# Reshaping a nanobody's interface with THEM4

The target is acyl-coenzyme A thioesterase THEM4 from Actinomycetes.

Target sequence: MQARRSGEGVDAQHVFDKRHVGAPGIAHGGAVATVVDDLFGFLLYVVGELAVTRNLNVEYLAPVRLGVPYQCQAELAQRERRKLFMNARVKDQGGLVVVTARALFLTVDVAHFGDEGAATFDMLRRR

Starting nanobody, numbered sequentially along the chain: QVQLVESGGGSVQAGGSLRLSCAASGNIPYIKYMGWFRQGPGKEREGVASIRLSTGNTYYTDSVKGRFTISQDNAKNTIYLQMNSLKPEDTAMYFCAGDPFSSDDVLAPWSYDYWGRGTQVTVSS

Co-folded model of the target and the binder:
Amino acid sequence: MQARRSGEGVDAQHVFDKRHVGAPGIAHGGAVATVVDDLFGFLLYVVGELAVTRNLNVEYLAPVRLGVPYQCQAELAQRERRKLFMNARVKDQGGLVVVTARALFLTVDVAHFGDEGAATFDMLRRR
Amino acid sequence: QVQLVESGGGSVQAGGSLRLSCAASGNIPYIKYMGWFRQGPGKEREGVASIRLSTGNTYYTDSVKGRFTISQDNAKNTIYLQMNSLKPEDTAMYFCAGDPFSSDDVLAPWSYDYWGRGTQVTVSS
Repeated sequence: MQARRSGEGVDAQHVFDKRHVGAPGIAHGGAVATVVDDLFGFLLYVVGELAVTRNLNVEYLAPVRLGVPYQCQAELAQRERRKLFMNARVKDQGGLVVVTARALFLTVDVAHFGDEGAATFDMLRRR
Repeated sequence: QVQLVESGGGSVQAGGSLRLSCAASGNIPYIKYMGWFRQGPGKEREGVASIRLSTGNTYYTDSVKGRFTISQDNAKNTIYLQMNSLKPEDTAMYFCAGDPFSSDDVLAPWSYDYWGRGTQVTVSS
């Protein structure tokens, strides 16, 4: 998945393949959640914050089909001191939202993690 | 899940004022925009005012500029619409709406996912 900056967030087009099957012709919920998590990771990079996940919620509203392109979008909704509230959604080509997700991140000082923590964080964003 | 409950509607003579309130509950920190919409008899729902909660930036349809003011009270998870110099053409059901994503048109009804049940405003001549 290649995410890019778009408007006030990031978006990507993604096609799930057979390796992520959950039911015949349908992507496993875990594969969908991984794509959403990667998108949130890129959004953290774009907003320039070092943060840890406090929670992640994914809601599956309709089946996600294998071999079909989906539009994935994530945006920062609100920032309150150390809290970053982020939304994501996955749409089919007709504009129907098939997945929604939200996450809360807590910002941290890079000095809190030391050099190893900062390097690990940077490595995760590159995936 | 976001729940929106409007209050403050009623009847008033032209030139009068009303203040609408919309109390929000649920996943409020994930809501990026909130707004007020209205639907008059036999008309389509139209945007009146909206606010971006993180910045306080406000947006108004032309027919209400200078007369209506949208505001927020973050401590109470509430937005308001102060309506002054009311005219009979302001008569409508007024709806509170909220949305978790950015839009190119923050006064368009299709840009909003969450809706209240509405409160009636009636302005007599």

None of these binders has been made or assayed, so every structure and outcome here is a prediction.

## CDR1 against the target's strands

The first trial combines Y30F and K32M, and predicted affinity stays about level. The binder's Tyr30 rests against target Phe85, Met86, Asn87 and Arg102, with a backbone hydrogen bond to Asn87. Phe30 keeps all of this and adds Ala103, while the backbone of binder residues 28, 29 and 31 gains hydrogen bonds to target Gln78.

The binder's Lys32 forms salt bridges with target Glu8 and Glu75, hydrogen-bonds to the Leu76 backbone and touches Ala77. Uncharged Met32 only leans on Glu75. Binder Ser102 also lets go of Glu8, and binder Phe101 of Gln73. Gains and losses may cancel, and the starting design remains the current lead.

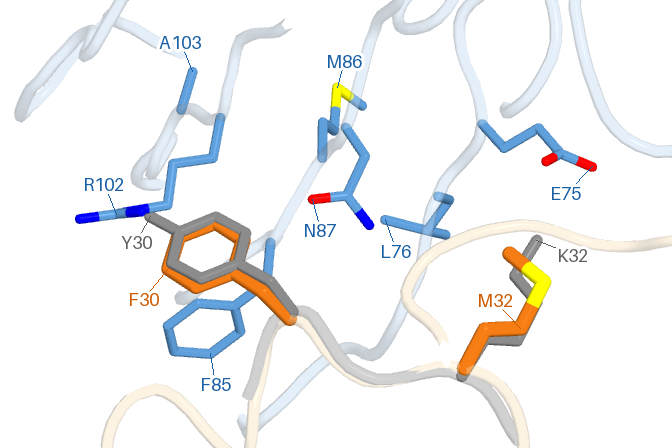
Y30F and K32M near target Glu75, Phe85, Asn87 and Arg102, with old side chains in gray, new ones in orange and target residues in blue. Dashes in these pictures mark polar contacts in a single prediction; a bond that most other predictions lack is treated as absent in the text.

With P29M, Y30V and K32I together, the nanobody is expected to be a far weaker binder. No reliable binding pose emerges. The binder's Pro29 has no steady contact to lose, but the other substitutions trade a broad ring and a salt-bridging amine for branched hydrocarbons. Any of the three could contribute.

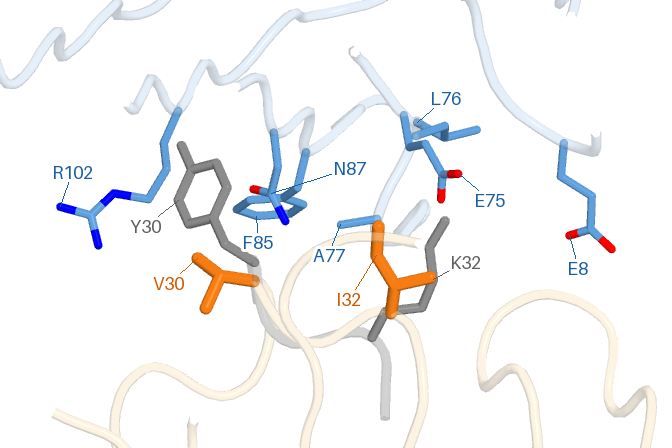
Y30V and K32I with target Glu8, Glu75, Phe85 and Asn87.

Next come N27R, Y30S and I31V, and predicted affinity falls sharply. The variant's placement is uncertain. In the current lead, Asn27 only grazes target Arg102 and Ile31 makes no lasting contact, so the lost ring at position 30 is the likeliest cause, though it is not tested alone.

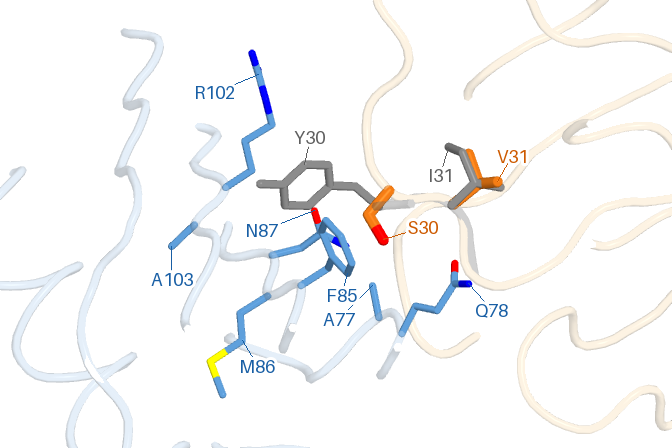
Y30S and I31V, overlaid on the earlier design's pose, near target Gln78, Phe85 and Asn87.

## The CDR3 and CDR1 contacts around target Asn87

F101Y scores far below the current lead. The binder's Phe101, in CDR3, lies against target Gln73, Glu75, Asn87, Ala88 and Arg89. Tyrosine adds only a hydroxyl, yet the complex can no longer be modelled with confidence. The site may lack room or a hydrogen-bond partner for that group.

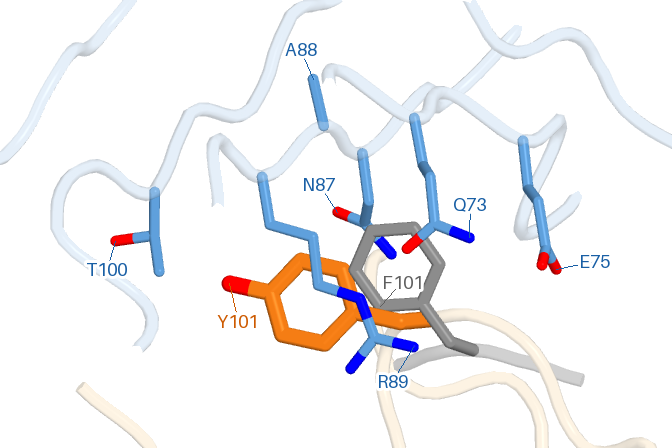
F101Y among target Gln73, Glu75, Asn87, Ala88 and Arg89.

Back in CDR1, Y30T alone brings a steep drop in predicted affinity. There is no dependable pose to inspect. Threonine has a hydroxyl, as tyrosine does, but is probably too short to cover the target surface from Phe85 to Arg102.

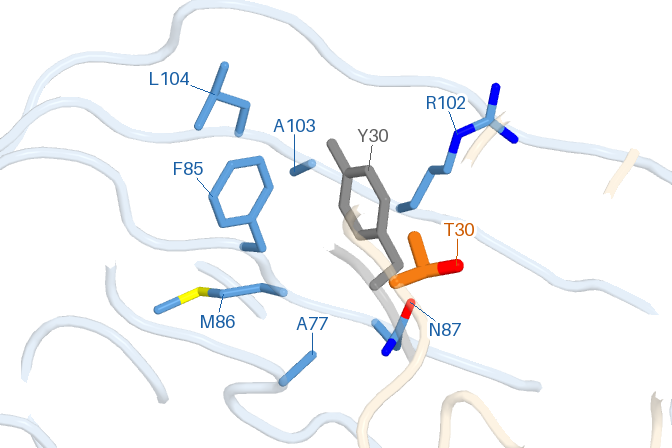
Y30T, overlaid on the earlier design's pose, beside target Phe85, Met86, Asn87 and Arg102.

The combination of N27Q, P29G and S102Y is expected to bind much more weakly. The binder's Ser102 hydrogen-bonds to target Glu8 and Glu75, and its backbone also bonds to Glu75. A bulky tyrosine may not fit there, and glycine may loosen CDR1. With no trustworthy pose, these effects cannot be separated.

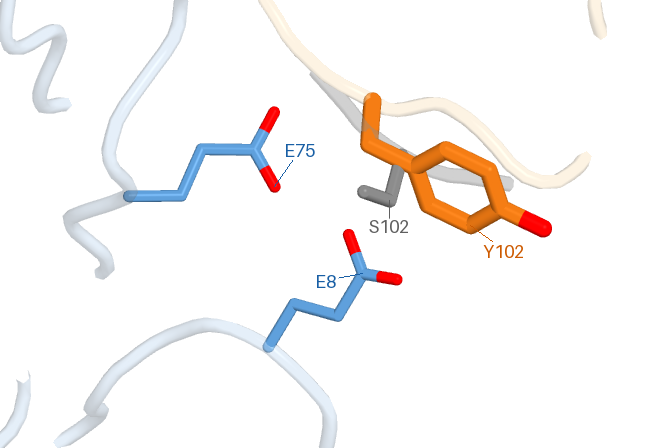
S102Y next to target Glu8 and Glu75.

The Y30L variant scores well below the current lead. It too lacks a convincing pose. Leucine is hydrophobic but has no flat face to lay against target Phe85 and Asn87, which suggests that shape matters here as well as greasiness.

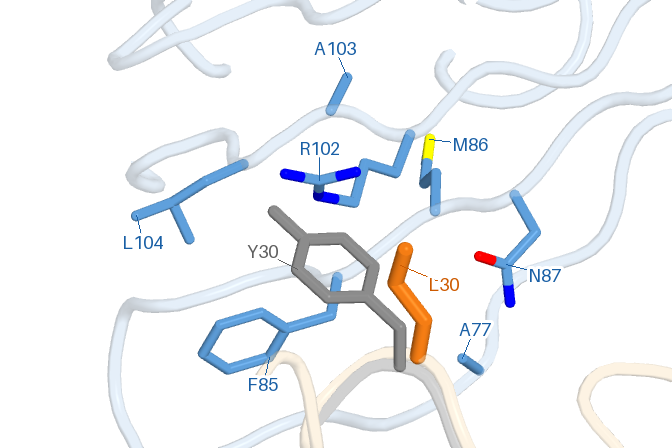
Y30L, overlaid on the earlier design's pose, near target Phe85, Met86, Asn87 and Arg102.

For Y30R, predicted affinity falls a long way. The binding mode is again unresolved. Arginine has the reach to replace tyrosine, but it is flexible and would bring a positive charge close to the target's Arg102.

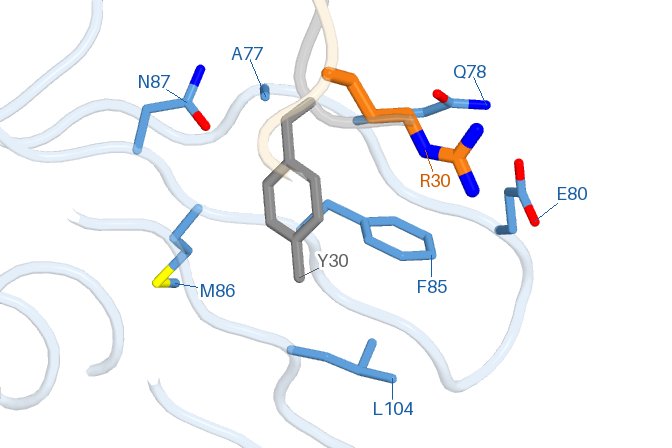
Y30R with target Gln78, Glu80, Phe85 and Asn87.

## The acidic patch and the surface beside it

A trial of P29S, Y33F and S102K gives what is expected to be a much weaker binder. Neither Pro29 nor Tyr33 of the binder holds a steady contact beforehand. Lysine at position 102 might seem a match for target Glu8 and Glu75, but the binder's Lys32 already pairs with both, and its Arg52 with Glu8. Another long cation may crowd the patch, although the pose is too uncertain to tell and Ser29 could share the blame.

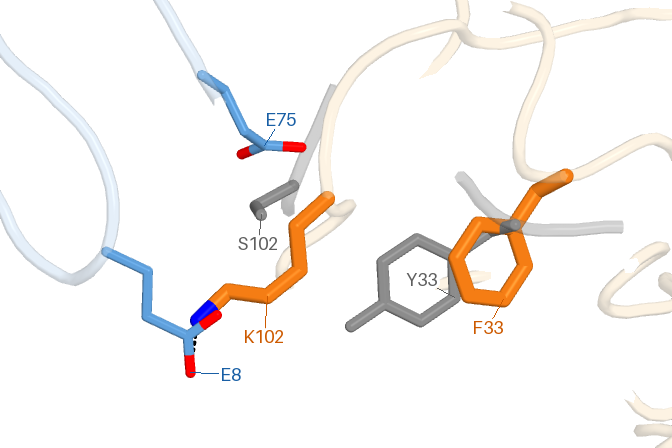
S102K and Y33F with target Glu8 and Glu75.

F101Q lowers predicted affinity drastically. Glutamine could in principle hydrogen-bond to the polar target residues around the binder's Phe101, but no credible pose results. Together with F101Y, this suggests the site prefers a plain nonpolar ring.

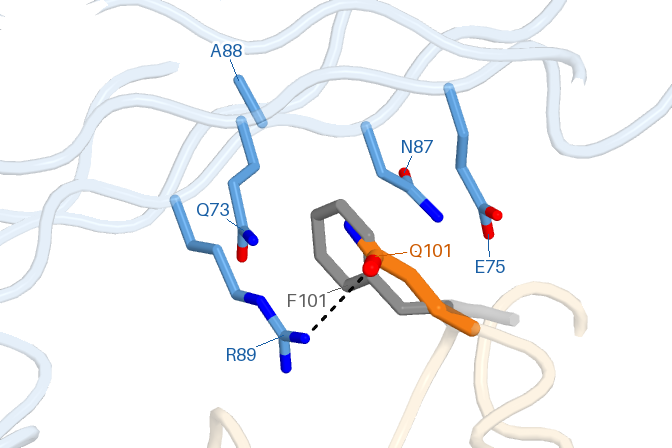
F101Q beside target Gln73, Glu75, Asn87 and Arg89.

## CDR1 near target Phe85 and Gln78

When Y30F, I31V and D99L are made together, predicted affinity rises. The binder's Phe30 again keeps the tyrosine's contacts and adds target Ala103, this time with Lys32 still in place. Val31 makes a backbone hydrogen bond to target Gln78, though Ile31 did the same in the first trial, so the bond does not require valine. Position 99 has no steady target contact as either aspartate or leucine. No single substitution can take the credit, and all three carry forward into the new current lead.

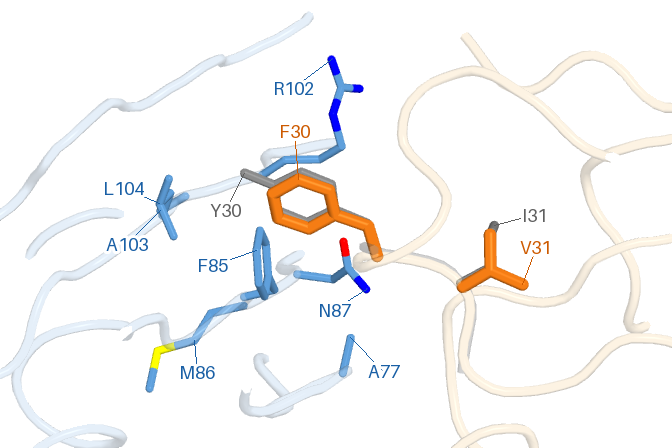
Y30F and I31V near target Phe85, Asn87, Arg102 and Ala103.

F30N scores far below this current lead. The binder's Asn30 still touches target Phe85, Asn87 and Arg102, and it adds hydrogen bonds to Asn87 and the Met86 backbone. Binder Asn27 gains one to Arg102 as well. However, the packing against Met86 and Ala103 is gone. The extra hydrogen bonds apparently cannot replace a ring, perhaps because burying polar groups means giving up their bonds to water.

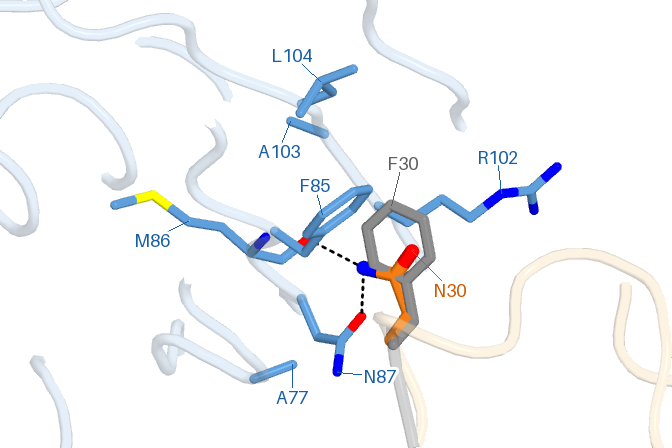
F30N beside target Phe85, Met86, Asn87, Arg102 and Ala103.

With I28V, the nanobody is expected to be a stronger binder. Isoleucine and valine make the same backbone hydrogen bond to target Gln78, so the contacts do not explain the gain. Val28 stays in the current lead.

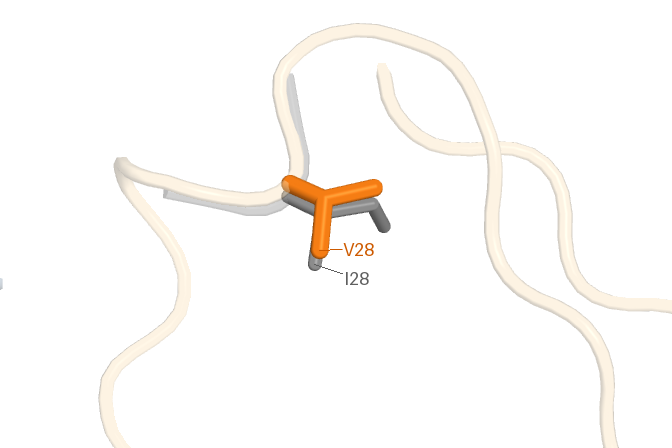
I28V, with no target residue close enough to be drawn.

## Positions flanking the contact residues

Pairing Y33F with P100L raises predicted affinity. The binder's Tyr33 only brushes target Glu8, and Phe33 has no lasting contact. Leu100 keeps the proline's backbone hydrogen bond to target Asn87, while neighboring Phe101 now also reaches target Ala74. Removing the proline may let CDR3 settle more closely, but neither substitution is tested alone. Both join the current lead.

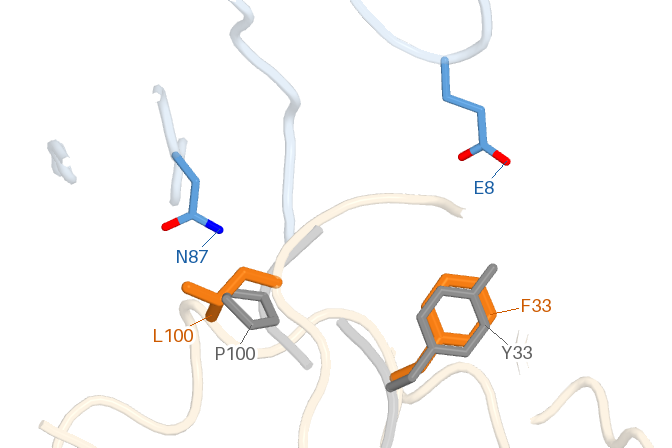
P100L and Y33F with target Glu8 and Asn87.

The variant with V28H, P29V and K32V scores far below the current lead. The binder's His28 preserves the backbone bond to target Gln78, whereas Val29 loses the proline's bond to it and keeps only the contact with Phe85. Val32 touches target Glu75 and Ala77 but gives up both salt bridges and the bond to Leu76.

Elsewhere, binder Leu53 gains a contact with Gln78, but binder Gln1, Asn27 and Phe101 lose theirs with target Glu59, Arg102 and Ala74, respectively. Losing the lysine plausibly hurts, although the level result with Met32 warns against blaming charge alone.

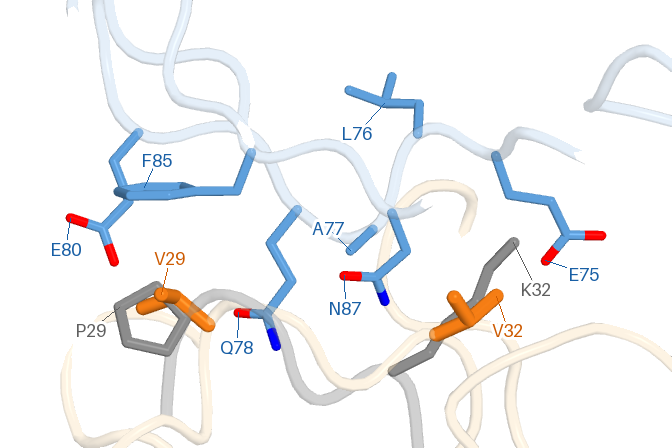
K32V and P29V near target Glu75, Leu76, Ala77, Gln78 and Phe85.

## The full complex

The best design carries I28V, Y30F, I31V, Y33F, D99L and P100L. It has a confidently modelled interface and is expected to be a far stronger binder than the starting nanobody.

Final sequence: QVQLVESGGGSVQAGGSLRLSCAASGNVPFVKFMGWFRQGPGKEREGVASIRLSTGNTYYTDSVKGRFTISQDNAKNTIYLQMNSLKPEDTAMYFCAGLLFSSDDVLAPWSYDYWGRGTQVTVSS

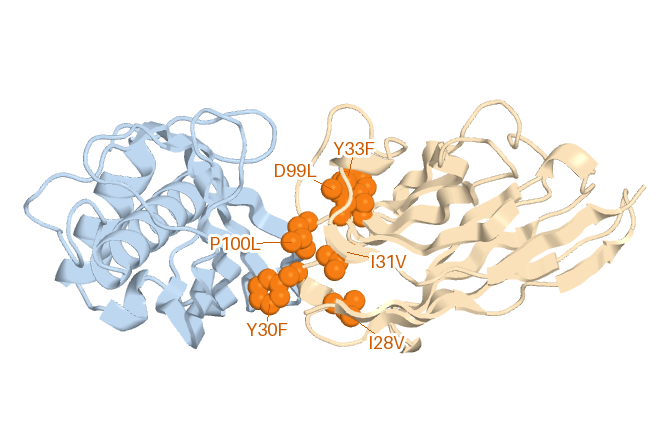
The final complex, with the target in pale blue, the binder in pale orange and the side chains that differ from the start as orange spheres.

## What this target wants from a binder

The predictions favor two aromatic rings on either side of target Asn87. Binder position 30 covers target Phe85, Met86, Arg102 and Ala103, and accepts phenylalanine or tyrosine. Small, aliphatic or charged replacements score poorly there, even one that adds hydrogen bonds. Position 101 spans target Gln73 to Glu75 and Asn87 to Arg89, and favors phenylalanine over both tyrosine and glutamine.

At the target's Glu8 and Glu75, the best-scoring designs keep binder Lys32, Arg52 and the small, polar Ser102. Branched hydrophobic residues at 32 and large ones at 102 look best avoided, though they appear only alongside other substitutions.

Backbone hydrogen bonds complete the interface, from binder residues 28, 29 and 31 to target Gln78 and from 30 and 100 to target Asn87. Every variant that replaces Pro29 scores far lower, again only in combinations. The predictions favor keeping that proline and the two rings, and tuning the positions around them: 28, 31, 33, 99 and 100.